# Designing a minibinder for NADH-quinone oxidoreductase subunit C

The target is NADH-quinone oxidoreductase subunit C from Carboxydothermus, or possibly one domain of it. Its site combines helix and strand residues with a long stretch of loop near the end of the chain.

Target sequence: MNINEVFNRLQGKYNVELNNEAIIVHVEELLKVLEEIKNMGFELLNNLTAVDYPPERFEVVYHLESFLNNYDIITVKTSIDRNNPRIPSAFSLWPSADWQEREVYDLMGIIFENHPNLTRVFLGEDFEGFPLRKDFKVQSNR

Starting minibinder, 75 residues: DDDEDDEIIYKIFKEYGFEDEEEIKLMIAFVKYLSKKNPGASVERLAYIVISIALQLDDDEFQEFLQKFPRRKNQ

Predicted complex (target, then binder):
Amino acid sequence: MNINEVFNRLQGKYNVELNNEAIIVHVEELLKVLEEIKNMGFELLNNLTAVDYPPERFEVVYHLESFLNNYDIITVKTSIDRNNPRIPSAFSLWPSADWQEREVYDLMGIIFENHPNLTRVFLGEDFEGFPLRKDFKVQSNR
Amino acid sequence: DDDEDDEIIYKIFKEYGFEDEEEIKLMIAFVKYLSKKNPGASVERLAYIVISIALQLDDDEFQEFLQKFPRRKNQ
């Protein structure tokens, strides 16, 4: 089941767009759309990432994979407010989201609501800042 | 490109005074892991991010940070 077929099943139910090989959804409908795609056979959260677009937003990116149907991969994207970066946890849909969300929290500072234990995984709780944010203080290239 | 990136990253770490070859190997692995998570950033920028983390941490904290990465990636 390719991305066009997935999009066509979502269109009319949800406010979604298909852009540059990704399904774009507002964060308010994110979990419902993710659950619908899971029920289409996308049983694996292959990857969860985030992209920093200062000063206004983060883009959160989900790569969903079906082992049952041609190993298709679906990309879902949503945007959230950088100044209040909250998004619902996908843990209820894919238990593998547990560690992946903790990683994004640790490195980007995005809050995953209803995550069972949202704590840093790489850095200590006393570490100042979120290293993958574009405004993180780095050594300059000489 | 993977070998070229490793050489670039290695030279940056050597320039900033990192001398332990096993430590540098783990630092390179972390840069490449970050590259997958942030495809818009160059490996040079990511290397400087790792250096900046090392500067904020003491030696024991940085060794712990490096040891967490390889085990967590393989899980």
């Amino acid at each position: 089941m390719n991305i066009n077929e997935v999009f066509n099943r979502l269109q009319g139910k949800y406010n979604v767009e298909l852009n540059n090989e990704a399904i774009i959804v507002h964060v308010e409908e994110l979990l419902k759309v993710l659950e619908e795609i899971k029920n289409m056979g996308f049983e694996l959260l292959n990857n969860l990432t985030a992209v920093d677009y200062p000063p206004e937003r983060f883009e959160v990116v989900y790569h969903l994979e079906s082992f049952l149907n041609n190993y298709d991969i679906i990309t879902v994207k949503t945007s959230i407010d950088r100044n209040n970066p909250r998004i619902p946890s996908a843990f209820s849909l894919w238990p593998s989201a547990d560690w992946q969300e903790r990683e994004v929290y640790d490195l980007m500072g995005i809050i995953f609501e209803n995550h069972p234990n949202l704590t840093r995984v790489f850095l200590g709780e006393d570490f100042e800042g979120f290293p993958l944010r574009k405004d993180f203080k780095v050594q300059s290239n000489r | 490109d993977d070998d070229e990136d490793d050489e670039i990253i290695y030279k940056i770490f050597k320039e900033y005074g990192f001398e332990d070859e096993e430590e540098i190997k783990l630092m390179i692995a972390f840069v490449k892991y970050l590259s997958k998570k942030n495809p818009g950033a160059s490996v040079e920028r990511l290397a400087y991010i790792v250096i900046s983390i090392a500067l904020q941490l003491d030696d024991d904290e940085f060794q712990e940070f490096l040891q967490k990465f390889p085990r967590r990636k393989n899980q």

Every structure and outcome here is a computed prediction rather than a measurement. Each trial swaps binder residues in the best design so far and is judged against that design.

## Trial 1

What does Tyr33→Leu do in helix 2?

Result: The swap is predicted to be damaging. Tyrosine hydrogen-bonds to target Glu103 and rests against Glu103 and Phe122. Leucine keeps only the Phe122 contact, and losing the hydroxyl probably outweighs new packing nearby.

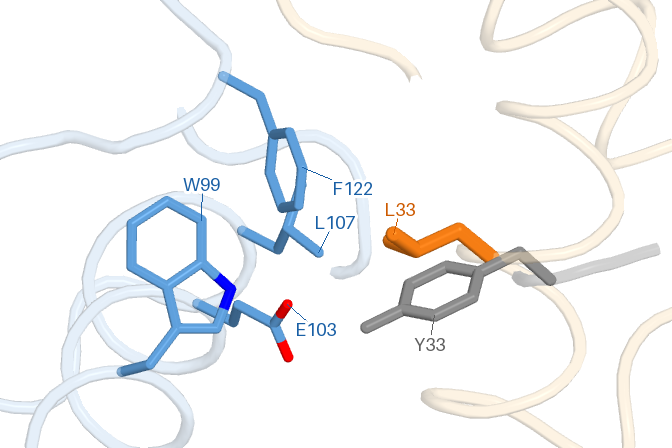
Tyr33→Leu near target Trp99, Glu103, Leu107 and Phe122, with the old side chain gray, the new one orange and target residues blue. Here and below, any dashes link polar atoms that lie close in one sampled model; the text goes by what most predictions agree on, which may be fewer bonds.

## Trial 2

How does Leu46→Lys fare in helix 3?

Result: The calculation disfavors it. Leucine grazes target Leu132, while lysine makes no lasting contact. A charge may suit this nonpolar spot poorly.

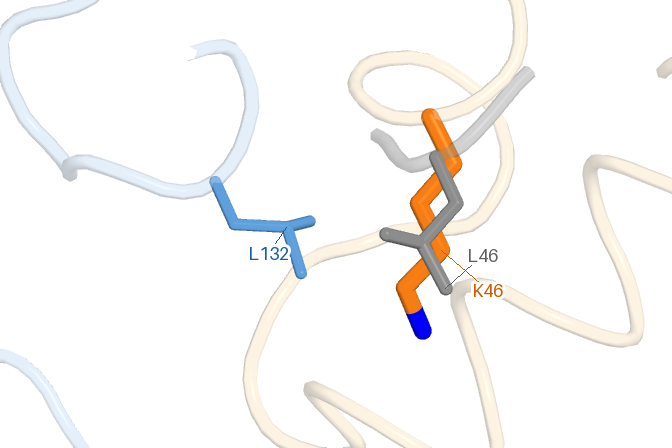
Leu46→Lys beside target Leu132.

## Trial 3

What follows from Gln56→Phe in helix 3 with Arg72→Met in helix 4?

Result: The design is a poorer predicted binder. Glutamine contacts target Phe127 and bonds to the Glu128 backbone, while arginine lies against target Trp99 and Phe122. The variant cannot be placed reliably, so its contacts offer no explanation.

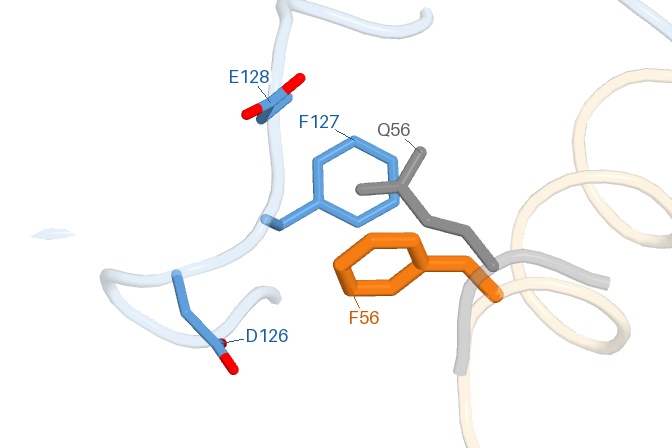
Gln56→Phe near target Asp126, Phe127 and Glu128.

## Trial 4

What does Gly40→Asp do in the loop after helix 2?

Result: The calculation favors the swap, and it is kept. Glycine has no steady partner and aspartate only brushes target Val51, so the contacts do not explain the gain.

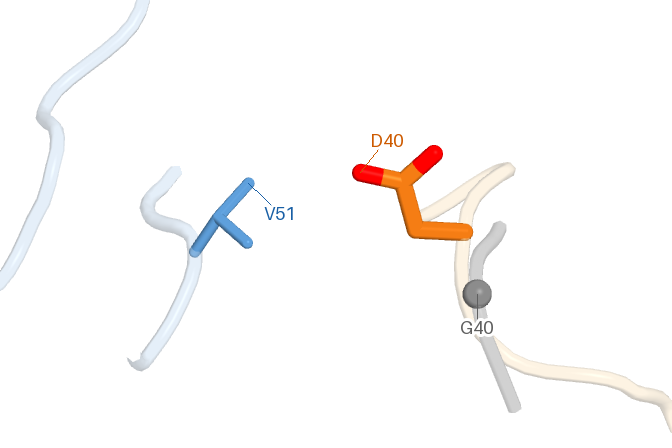
Gly40→Asp beside target Val51.

## Trial 5

How does Asn38→Tyr fare in the same loop?

Result: The modelled interface improves, and the swap carries forward. Asparagine hydrogen-bonds to target Thr49. Tyrosine instead bonds to target Glu103 and packs against Thr49, Met108 and Leu132. A ring tipped with a hydroxyl seems well suited to a nonpolar patch beside an acid.

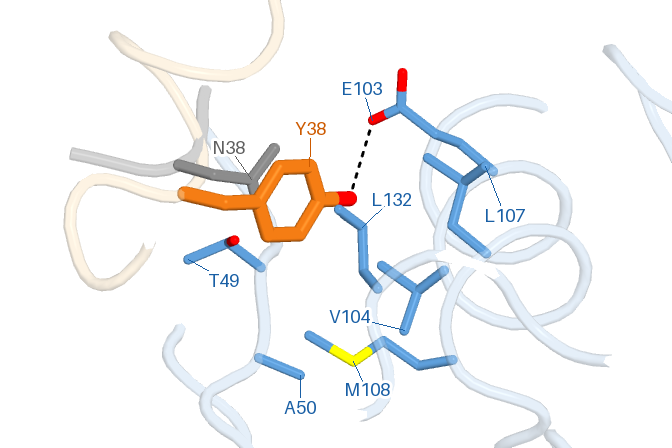
Asn38→Tyr among target Thr49, Glu103, Met108 and Leu132.

## Trial 6

What happens with Arg45→Gln and Gln56→Lys in helix 3?

Result: The modelled interface deteriorates sharply. Arginine bonds to the backbone of target Lys134 and Phe136, whereas its replacement only skims Pro131 and Arg133. The new lysine retains target Phe127 but loses Glu128, and packing on target Phe136 and Gln139 thins elsewhere. Lost backbone bonds are a plausible cause, though neither swap is isolated.

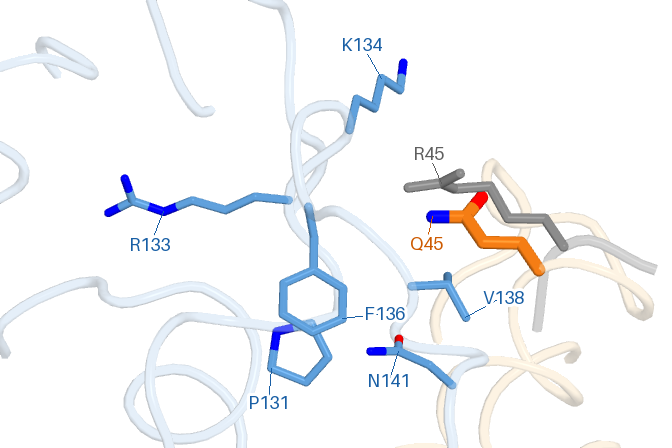
Arg45→Gln near target Pro131, Arg133, Lys134 and Phe136.

## Trial 7

What comes of Tyr16→Asn in helix 1 with Arg45→Glu?

Result: The pair is inferior by the score. Asparagine gives up tyrosine's packing on target Gln139 and scarcely reaches Asn141. Glutamate cannot donate arginine's hydrogen bonds and finds no steady partner. Either loss could matter.

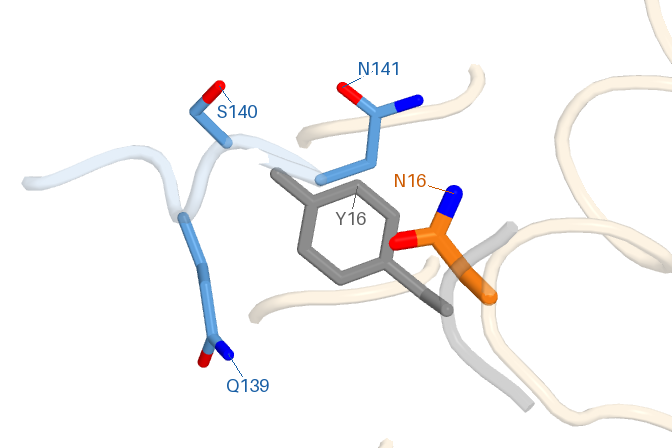
Tyr16→Asn near target Gln139, Ser140 and Asn141.

## Trial 8

How does Arg45→Met fare alongside Lys73→Arg in helix 4?

Result: The pair is disfavored by the calculation. Methionine trades arginine's backbone bonds for packing on target Val138, and binder Tyr38 loses its bond to target Glu103. Binder position 73 has no lasting contact either way, so the lost hydrogen bonds seem the likelier cause.

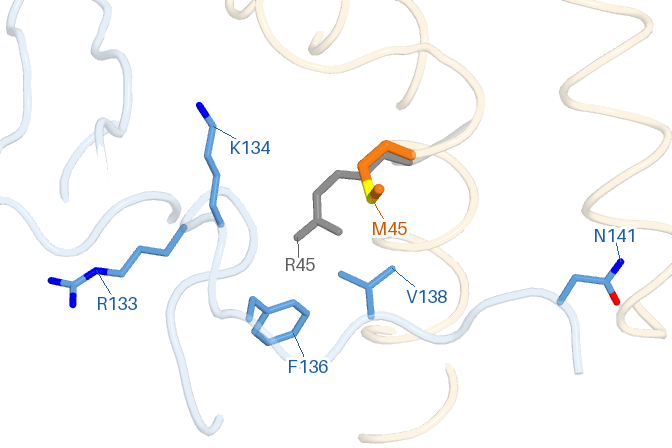
Arg45→Met near target Lys134, Phe136 and Val138.

## Trial 9

What do Leu55→Asp and Gln56→Arg do in helix 3?

Result: Together they are predicted to be advantageous, and both stay. Aspartate largely gives up leucine's contact with target Gln139. Arginine keeps target Phe127, adds Phe136, and bonds to the backbone of Lys137 instead of Glu128. Its flat, charged tip may suit these aromatic rings, but the credit belongs to the pair.

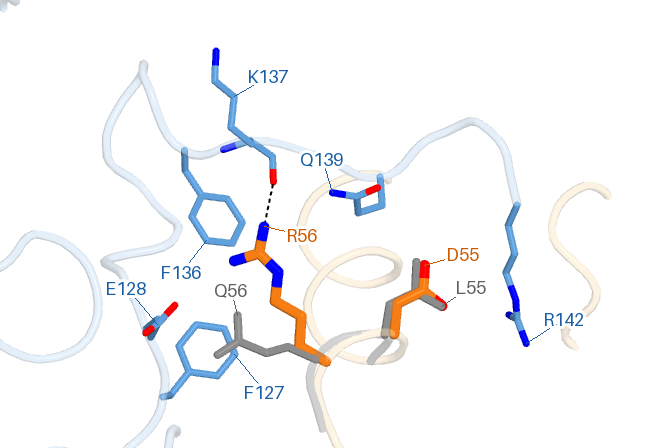
Gln56→Arg and Leu55→Asp near target Phe127, Phe136, Lys137 and Gln139.

## Trial 10

What does Glu61→Gln do in helix 4?

Result: It is predicted to be neutral and is not kept. Neither side chain holds a target contact, which may be why removing the charge matters little.

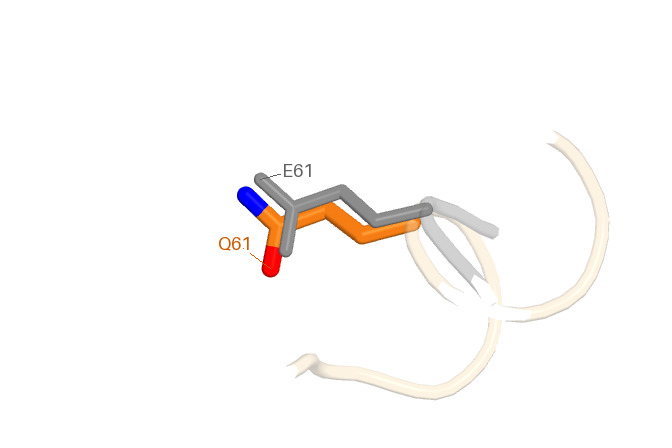
Glu61→Gln, with no target residue close enough to draw.

## Trial 11

How does Tyr16→Asn fare alone?

Result: The swap is predicted to be tolerated, with no clear gain, so tyrosine stays. Tyrosine now lies against target Arg142, which asparagine hardly reaches. This hints that Arg45→Glu drives the loss in trial 7, although the surrounding design differs.

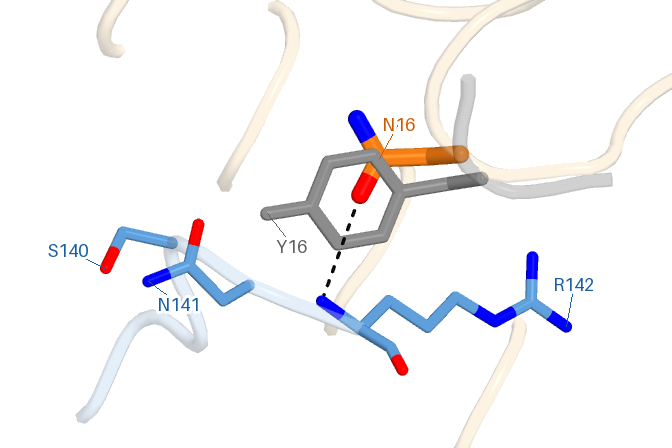
Tyr16→Asn near target Ser140, Asn141 and Arg142.

## Trial 12

What follows from Ala41→His in the loop with Phe65→Val in helix 4?

Result: This is a better predicted binder, and both swaps carry forward. Where alanine has no steady contact, histidine rests on target Leu132 and bonds to its backbone. Valine keeps phenylalanine's contact with target Phe122 but loses Leu123. The new loop contact may help, though neither swap is tested alone.

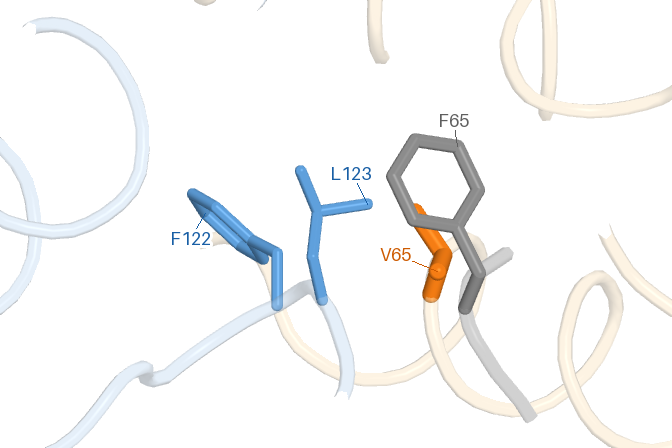
Phe65→Val beside target Phe122 and Leu123.

## Trial 13

What happens with Leu46→Phe and, just after helix 3, Leu57→Asn?

Result: The modelled interface deteriorates. Phenylalanine packs more fully on target Leu132, but asparagine only grazes target Phe127, where leucine sits firmly. Lost nonpolar packing may outweigh the gain, or the larger ring may carry its own cost.

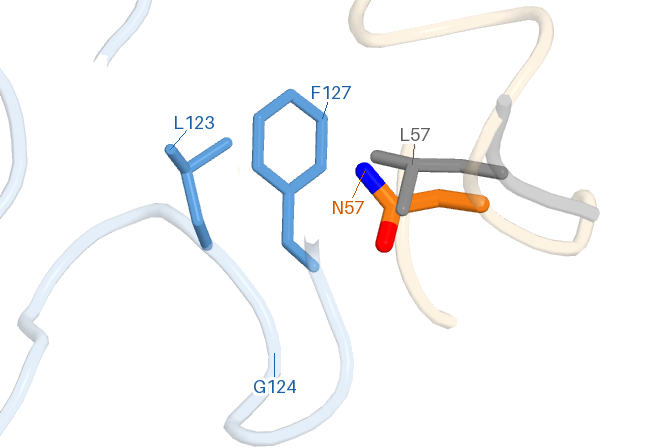
Leu57→Asn near target Leu123, Gly124 and Phe127.

## Trial 14

What does Tyr38→Leu do in the loop after helix 2?

Result: It is predicted to be damaging. Leucine preserves packing on target Leu107 and Leu132 but cannot hydrogen-bond to Glu103. Since tyrosine also outperforms asparagine, the position appears to reward bulk combined with a polar tip.

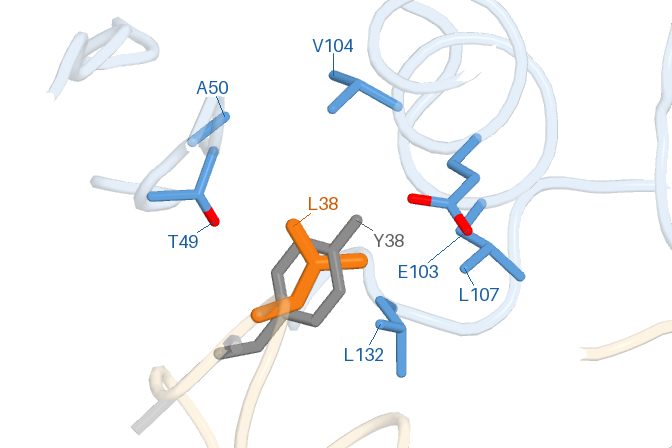
Tyr38→Leu among target Glu103, Leu107 and Leu132.

## Trial 15

How does Pro70→Leu fare in helix 4?

Result: The design is superior by the score, and leucine is kept. Proline brushes target Trp99, while leucine has no lasting contact. Removing proline may steady the helix, which would fit binder Arg72 gaining contact with target Trp99.

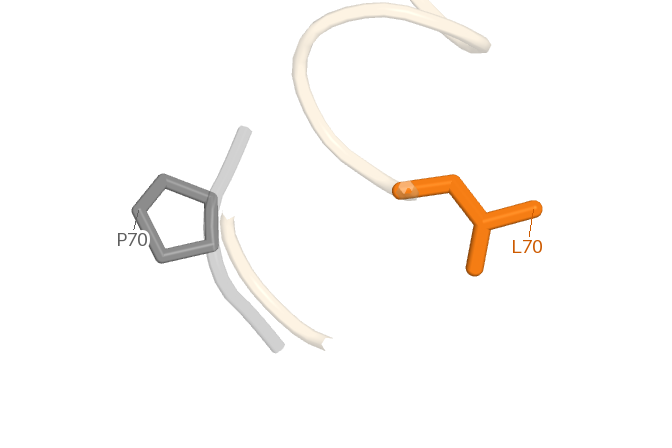
Pro70→Leu, with the old binder overlaid on the new pose and no target residue close enough to draw.

## Trial 16

What comes of Ile53→Arg in helix 3?

Result: The design is a far poorer predicted binder. Isoleucine nestles against target Leu123, Phe127 and Pro131. Arginine gains a salt bridge to target Asp126 and a bond to the Leu123 backbone, but loses Pro131. The binder shifts, and its Ser52 and Arg56 let go of target Gln139 and Phe127, respectively. A long, charged side chain probably fits this hydrophobic patch badly.

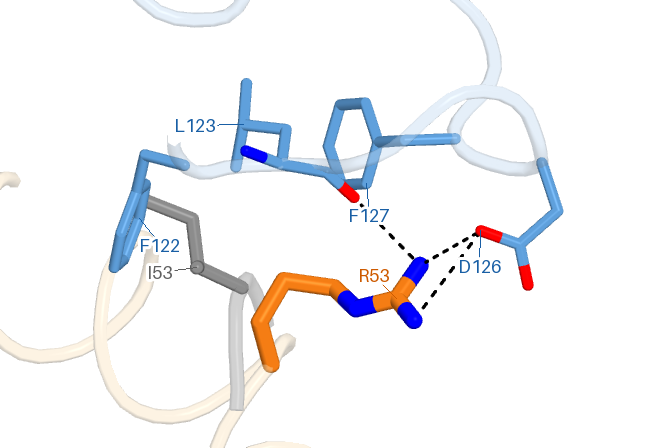
Ile53→Arg near target Leu123, Asp126 and Phe127, with the old binder overlaid on the new pose.

## Trial 17

What does Tyr48→Phe do in helix 3?

Result: The modelled interface is essentially unchanged, and tyrosine stays. Both rings lie against target Val138, Gln139 and Ser140, suggesting that the hydroxyl adds little.

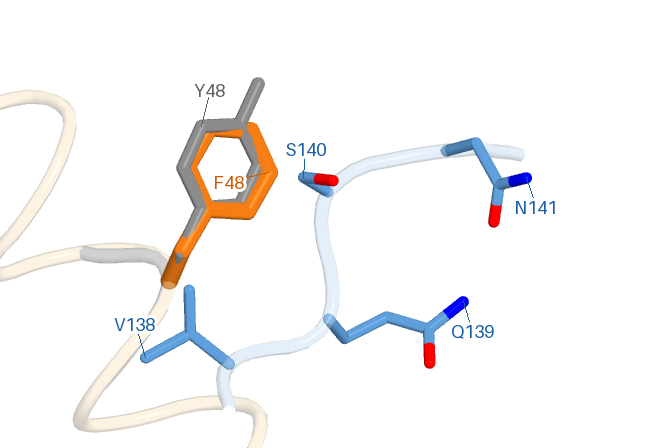
Tyr48→Phe beside target Val138, Gln139 and Ser140.

## The final design

The best design comes from trial 15 and carries Asn38→Tyr, Gly40→Asp, Ala41→His, Leu55→Asp, Gln56→Arg, Phe65→Val and Pro70→Leu. It is a far better predicted binder than the start, with a confidently modelled interface.

Final sequence: DDDEDDEIIYKIFKEYGFEDEEEIKLMIAFVKYLSKKYPDHSVERLAYIVISIADRLDDDEFQEVLQKFLRRKNQ

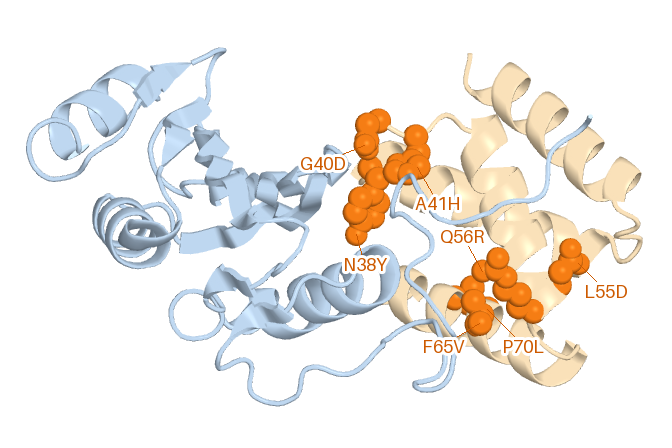
The final complex, with the target pale blue, the binder pale orange and side chains that differ from the start as orange spheres.

## What this target wants

Around target Glu103, the predictions favor hydrogen-bond donors: tyrosine outperforms leucine at binder positions 33 and 38, and binder Lys37, never varied, adds a salt bridge. In the favored loop, binder Asp40 ends up paired with target Lys134, and binder His41 holds target Leu132.

The patch around target Leu123, Phe127 and Pro131 appears to prefer nonpolar partners, especially binder Ile53 and possibly Leu57. Along the target's terminal loop, the favored designs have arginine at binder positions 45 and 56, although that evidence comes from paired swaps and Arg45 is not among the final contacts. Either tyrosine or phenylalanine serves at binder position 48. Helix 4, which covers target Phe122 and Trp99, fares better with leucine than proline at position 70.

The predictions argue against removing donors to target Glu103 or the target backbone, and against placing a positive charge at binder position 46 or 53, even where it gains a salt bridge.